Side-chain swaps in an antibody Fv directed at a ComFB family protein

The binder covered a helical surface of a late competence development ComFB family protein from Acidithiobacillus sp., where charged and polar side chains lay among hydrophobic ones. All structures were computed, and every effect on binding was a call made from the modelled interface, with nothing measured.

Target sequence, possibly a single domain: MGRPINLFESLVEDVLRQFTDDEEEFCDAMAMALNGIQPHYYCRPETISMMNAAEAEMEDCRFQAEESAKKALTYVRHYPKPQKL

Starting Fv: VH: DVQLQESGPSLVKPSQTLSLTCSVTGDSVTSDAWSWIRKFPGNRLEYMGYVYPSGFYFYNPSLKSRISITRDTSKNQYYLDLNSVTTEDTATYYCANEKNGYWGQGTLVTVSA VL: DIVLTQSPATLSVTPGNSVSLSCRASQSVLDWLHWYQQKSHESPRLLIKFASTLQSGIPSRFSGSGSGTDFTLSINSVETEDFGMYFCQQVLSSNSTFGGGTKLEIK

Computed backbone of the complex, before any changes:
């Protein structure tokens, strides 16, 4: 088995790719959105398929990802570029 | 250029399943979110649901037990199945790509005995 | 559900005049509100995304403003091709919703 994967990485990416083609904006919003969500790790890819097919509880995860991603994108657009290092 | 085209029956009997196809050209059904939206007589629009590139989806709660949205990547198509239809499901059905604001032409489906 | 209330239901205008269409959300949708135009026997056409961003290919006489719960679509110097239905859509929630529409018609 490889490293655990955070479920929210693919969910947040899916949302952001619908609303931005700017790679800097995407990266900044992705980081902010993921930092704003409690991570949900799994090790097996088939776990996602099973969760997606059956469960009302995945609705909450999708809602969280969508809300966090859209809030992050709004923030990044109004405050371009984090201060830098 | 992305183009979307709905196809399927224009008449469905009550209690049957309404099945529609959206054919996509100019983009992959796995690279964007794809949705179904319907317009009732009287100009009321209803968002039915969507599927993300990863396969995750959302269905309108009012349709949740009756709706399924699926994809076929080899044909570059996605589908709507709406079970147990009634005359209240009579509407013009649109497939759409929300990222770019592209909508299909729309297909009128009448549910009548 | 987030309810979007559009007003007025019908707006009669003489071409050349300017108009404003209102969309009010039952709770904040930030700037995640889009505006569509739909003419008879046509598909909806995206005009404004994110409350104020003009979609590519849309005439500059269209503009959008607002955030949170109160949104306005403005059309400066209405042209004859502008008559039809206008809908707002919120896309903040996964359960996306549309307003009831405003019909723009010739006076």

Heavy- and light-chain residues carry the prefixes H: and L:, and target residues carry none. Numbering is sequential along each chain. Each design was made from the working design, the best so far, and compared with it.

The first design combined H:Y52V and H:F56I in CDR-H2. The tyrosine had packed against D14 and V15 and hydrogen-bonded to E66, while the phenylalanine had touched L7, L11, I48, M58 and R62. Applied together, the swaps yielded a binder predicted to be looser. It could not be placed reliably on the target, so its contacts were unknown. Losing two rings and a hydroxyl may have removed too much support.

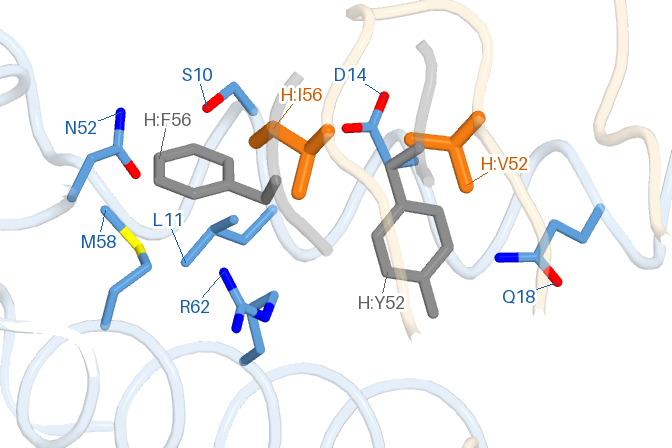
H:Y52V and H:F56I near L11, D14, Q18 and R62, with old side chains gray, new ones orange and target residues blue. Each close-up shows one of several predicted models, with close polar atoms joined by dashes; the description keeps to bonds found in a majority of the models.

H:F56L was paired with L:V91T, replacing the same phenylalanine and a CDR-L3 valine whose backbone hydrogen-bonded to K70. The pair was likely an improvement in predicted binding and became the working design. The leucine touched only R62, and the threonine kept the backbone bond. H:D32 gained a hydrogen bond to Q18, while H:K99 lost its contact with Q18 and its salt bridge to D21. The interface may have settled differently, but neither swap could be credited alone.

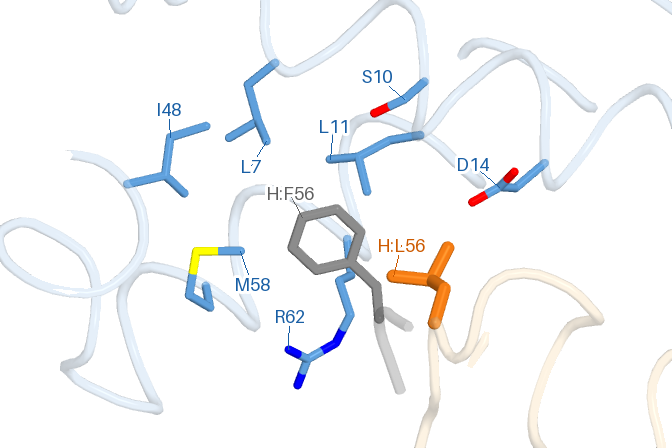
H:F56L with target residues L7, L11, I48, M58 and R62.

L:F50V replaced a CDR-L2 ring that by then only grazed F19 and R77. In this variant, the modelled hold on the target was about unchanged, and the swap was not kept. Valine made no lasting contact, which suggested that the ring had contributed little.

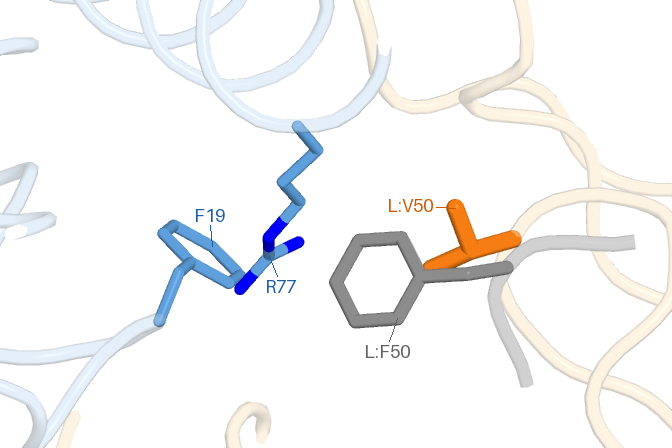
L:F50V with target residues F19 and R77.

L:S94P replaced a CDR-L3 serine that lay against F63 and hydrogen-bonded to E66. Predicted affinity improved over the working design, and the swap was carried forward. Proline gave up the hydrogen bond but packed against F63, E66 and E67. Its nonpolar ring probably suited this patch and may also have stiffened the loop.

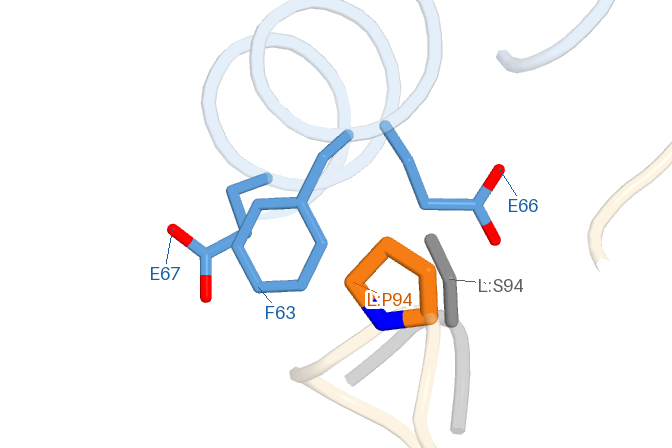
L:S94P with target residues F63, E66 and E67.

L:L30D put a negative charge in place of a CDR-L1 leucine that rested on K71 and T74. The binder ended up binding worse in the prediction. Aspartate scarcely reached either residue, although L:L92 gained contact with K70. Despite the nearby positive charge, this spot seemed to prefer nonpolar packing, which the long stem of a lysine can provide.

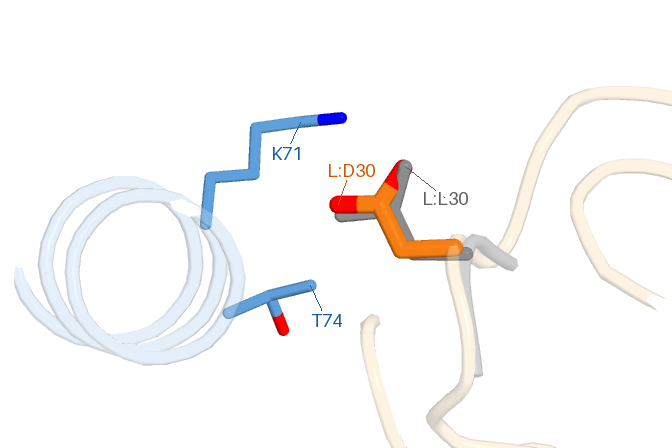
L:L30D with target residues K71 and T74.

Next door, L:D31F replaced an aspartate that hydrogen-bonded to T74. Applied to this binder, it yielded a much looser predicted complex. The ring lay against T74 and H78, while H:F58 lost contact with F63 and L:P94 with E67. The added packing apparently could not make up for the hydrogen bond, and the bulk may have shifted the binder.

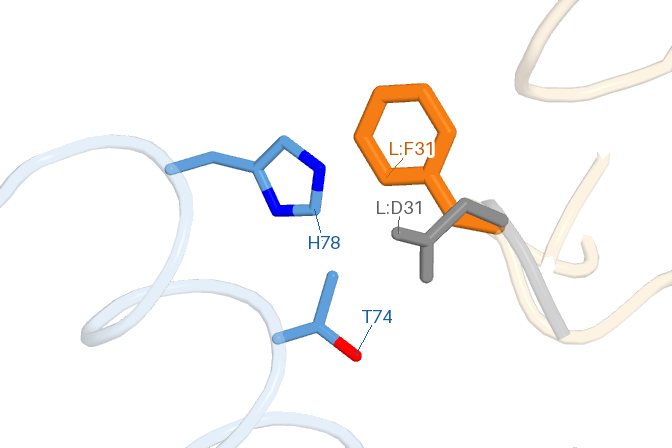
L:D31F with target residues T74 and H78.

L:F50M returned to the CDR-L2 phenylalanine, which now only brushed R77. It was likely an improvement in computed binding and joined the working design. Methionine also only brushed R77, so local contacts did not explain the gain. Elsewhere, H:Y52 gained packing on F19 and L:P94 lost it on E67. A long, flexible side chain may have permitted a better fit than either the ring or the short valine.

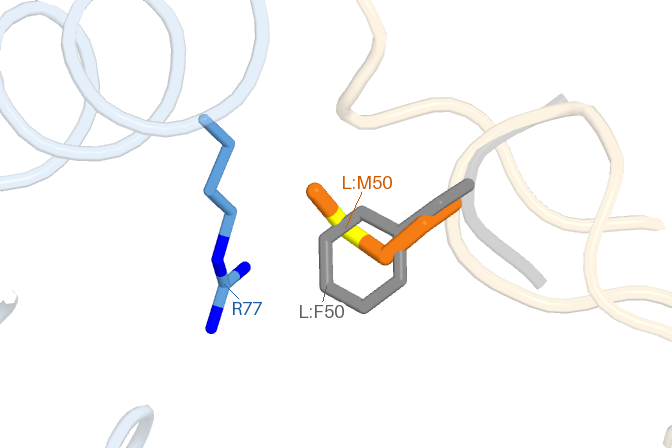
L:F50M with target residue R77.

H:L56F was combined with L:D31F, replacing the leucine on D14 and R62 and the aspartate bonded to T74. In this variant, the predicted hold was much weaker. H:F56 reached L11, M58 and R62, and L:F31 again met T74 and H78. H:D32 lost its bond to Q18, and H:Y52 its packing on F19 and E66. Given its earlier result alone, L:D31F was the likelier cause.

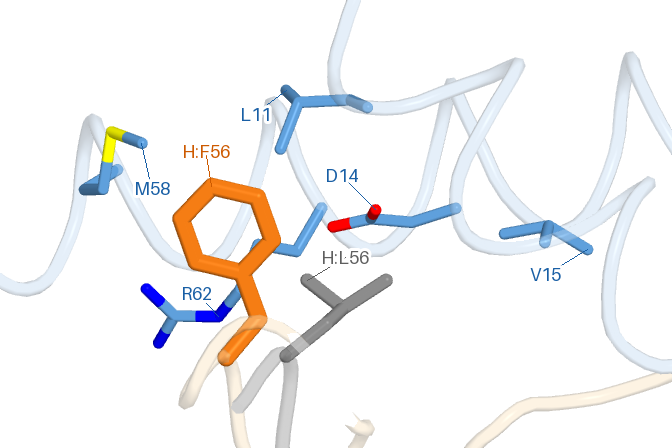
H:L56F with target residues L11, D14, V15, M58 and R62.

H:Y52L came with L:P94S. The tyrosine had packed against V15, Q18, F19 and E66 and hydrogen-bonded to E66, and the proline had touched F63 and E66. Predicted affinity declined from the working design. The leucine touched only D14, and H:A33 lost packing on Q18. Serine kept contact with F63 and regained its bond to E66, but this apparently did not offset the loss of two rings.

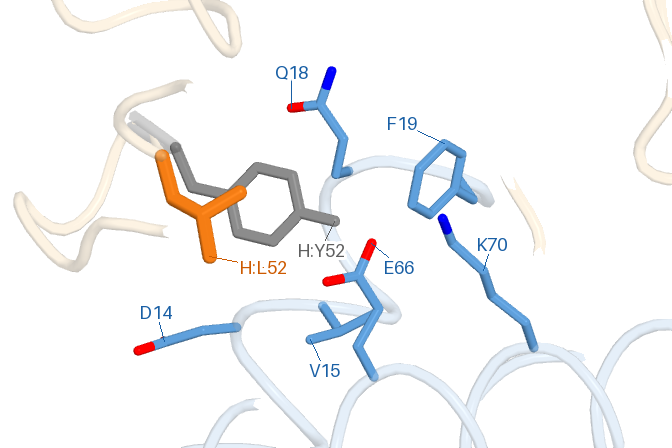
H:Y52L with target residues D14, V15, Q18, F19 and E66.

H:Y52L was then made alone, removing the same tyrosine from among V15, Q18, F19 and E66. The binder was computed to bind worse. Leucine packed against D14, V15 and Q18, and H:L56 gained L11, but position 52 no longer reached F19 or E66. Tyrosine's length and hydroxyl probably let it span both helices as leucine could not.

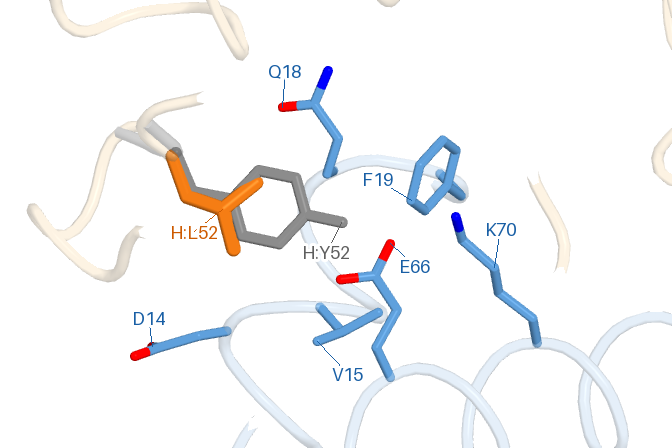
H:Y52L with target residues D14, V15, Q18, F19 and E66.

Another design joined H:Y52L to L:D31F, replacing residues that hydrogen-bonded to E66 and T74, respectively. Together they yielded a binder expected to be much looser. Leucine touched D14 and V15, and phenylalanine touched T74 and H78. Both bonds were gone, and the costs of the two swaps plausibly added up.

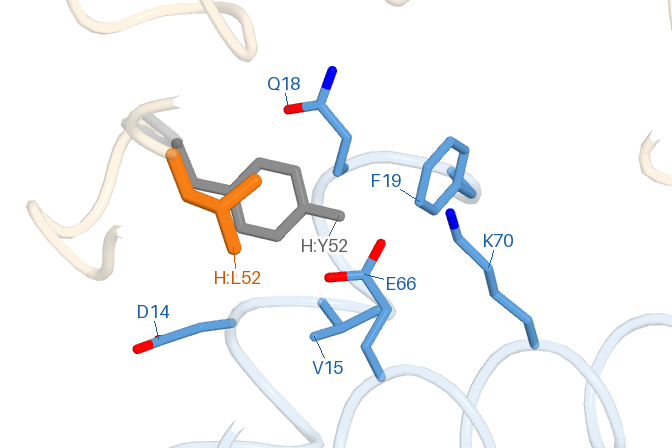
H:Y52L with target residues V15, Q18, F19, E66 and K70.

H:L56F alone replaced the leucine lying on D14 and R62. For predicted binding it was likely a wash, and leucine stayed. The ring added L11 and V15 to those contacts, and H:Y57 gained a hydrogen bond to R62. However, H:A33 lost its backbone bond to Q18 and H:E98 its packing on F19, so gains and losses may have cancelled. This hinted that the earlier paired gain owed something to L:V91T, which was never tested alone.

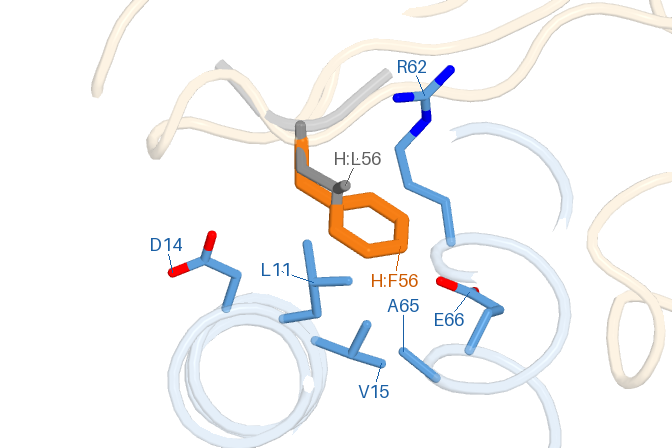
H:L56F with target residues L11, D14, V15 and R62.

L:L30D was repeated in the working design that now carried L:M50, where the leucine still rested on K71 and T74. The modelled hold on the target was weaker. Aspartate touched only T74 and formed no salt bridge with K71, again suggesting that nonpolar contact was worth more here than charge.

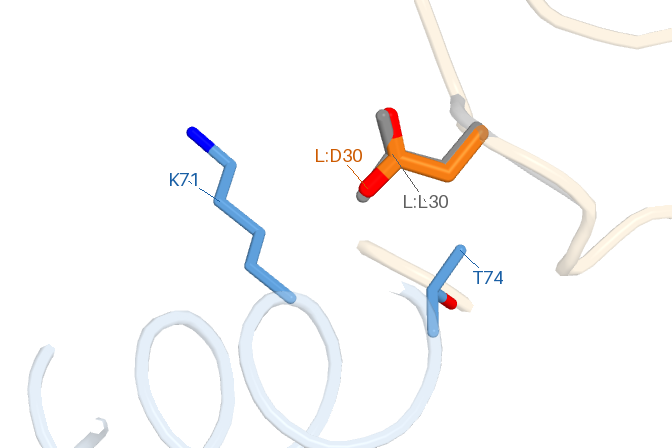
L:L30D with target residues K71 and T74.

H:S54V was paired with L:P94S. The CDR-H2 serine had packed against and hydrogen-bonded to D14, and the proline had lain on F63 and E66. Predicted affinity fell below that of the working design. Valine touched D14 without bonding to it, while L:S94 touched F63 and bonded to E66. H:A33 lost packing on Q18, and H:Y52 on E66. Since serine had already proved less favorable at L:94, the cost of H:S54V itself was unclear.

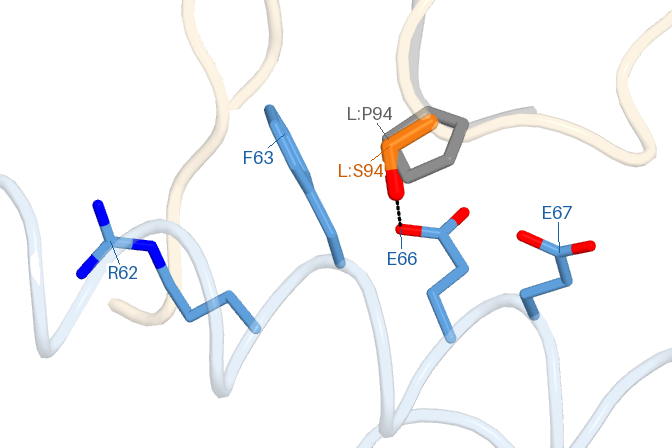
L:P94S with target residues R62, F63, E66 and E67.

L:D31F was next made alone in this background, again replacing the hydrogen-bond partner of T74. The binder ended up with worse predicted binding, though by less than when this swap was first tried. The ring settled on T74 and H78 with no losses elsewhere, which pointed to the missing polar contact as a cost in itself.

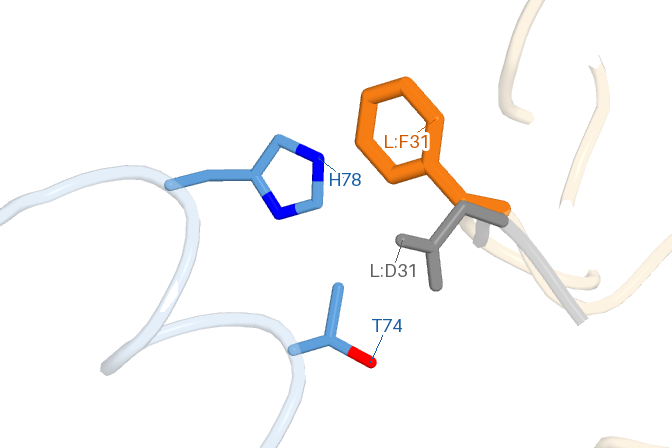
L:D31F with target residues T74 and H78.

H:S54V and L:D31F together replaced the residues hydrogen-bonded to D14 and T74. Applied to the working design, they yielded a far looser binder by prediction. No dependable placement emerged. The drop exceeded that of L:D31F alone, suggesting that the serine's bond also mattered, at least once the other was gone.

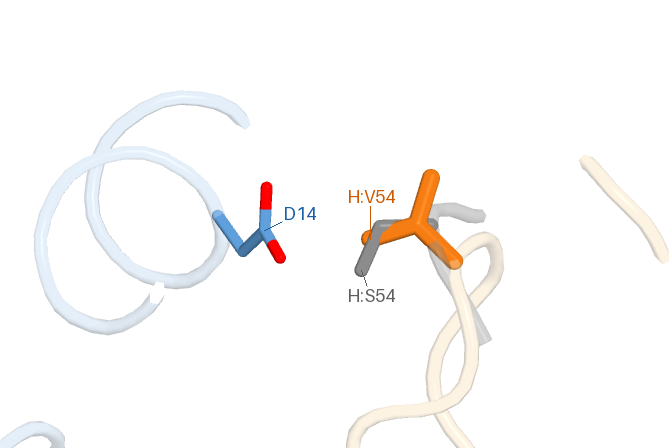
H:S54V with target residue D14.

H:S54P was combined with L:L30Y, replacing the serine bonded to D14 and the leucine on K71 and T74. The pair was likely a large setback for predicted binding. The binder's position was too uncertain to assign contacts. Proline could have distorted CDR-H2 as well as removing the hydroxyl, and tyrosine could have been too bulky, but the effects were not separated.

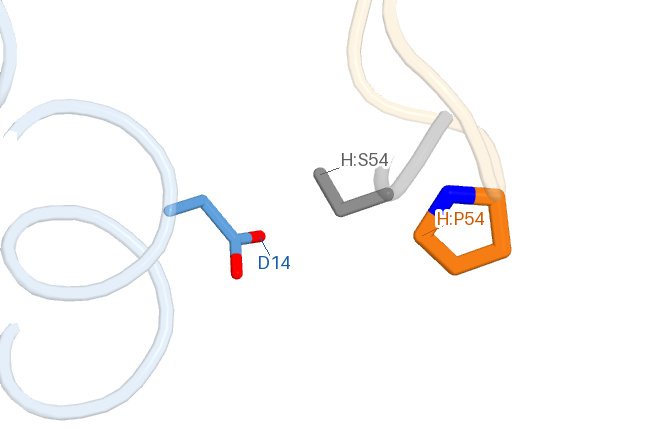
H:S54P near target residue D14, with the variant laid onto the working design's pose.

The best design overall carried H:F56L, L:F50M, L:V91T and L:S94P. It was predicted to bind far better than the starting Fv, with moderate confidence in the modelled interface.

Final sequence: VH: DVQLQESGPSLVKPSQTLSLTCSVTGDSVTSDAWSWIRKFPGNRLEYMGYVYPSGLYFYNPSLKSRISITRDTSKNQYYLDLNSVTTEDTATYYCANEKNGYWGQGTLVTVSA VL: DIVLTQSPATLSVTPGNSVSLSCRASQSVLDWLHWYQQKSHESPRLLIKMASTLQSGIPSRFSGSGSGTDFTLSINSVETEDFGMYFCQQTLSPNSTFGGGTKLEIK

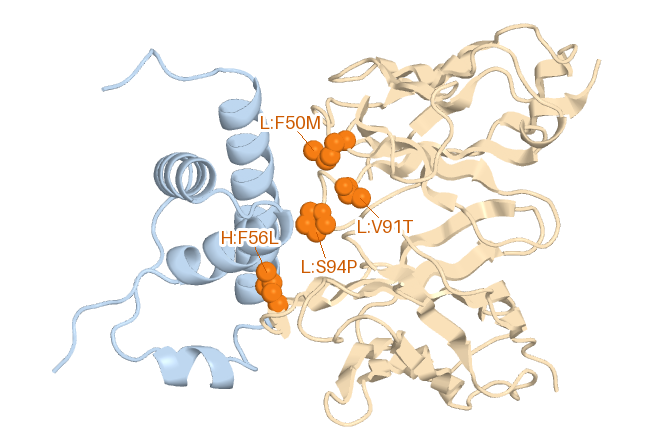
The final complex, with the target pale blue, the binder pale orange and side chains that differ from the start as orange spheres.

On this target, the predictions favored tyrosine at H:52 to span V15, Q18, F19 and E66, aspartate at L:31 to bond with T74 and, less certainly, serine at H:54 to bond with D14. They favored nonpolar packing from leucine at L:30 against K71 and T74, and from proline at L:94 against F63. Methionine was preferred at L:50, leucine and phenylalanine served about equally at H:56, and threonine at L:91 was supported only as part of a pair. Untested positions also carried the interface, including H:D32, H:A33 and H:E98 at Q18, H:Y50 at E66, H:Y57 and H:F58 at R62, and L:W32 against F19, K70, L73 and T74. The predictions argued against a smaller aliphatic residue at H:52, a negative charge at L:30 and phenylalanine at L:31, and most strongly against giving up the T74 bond together with the bond to D14 or E66 from CDR-H2.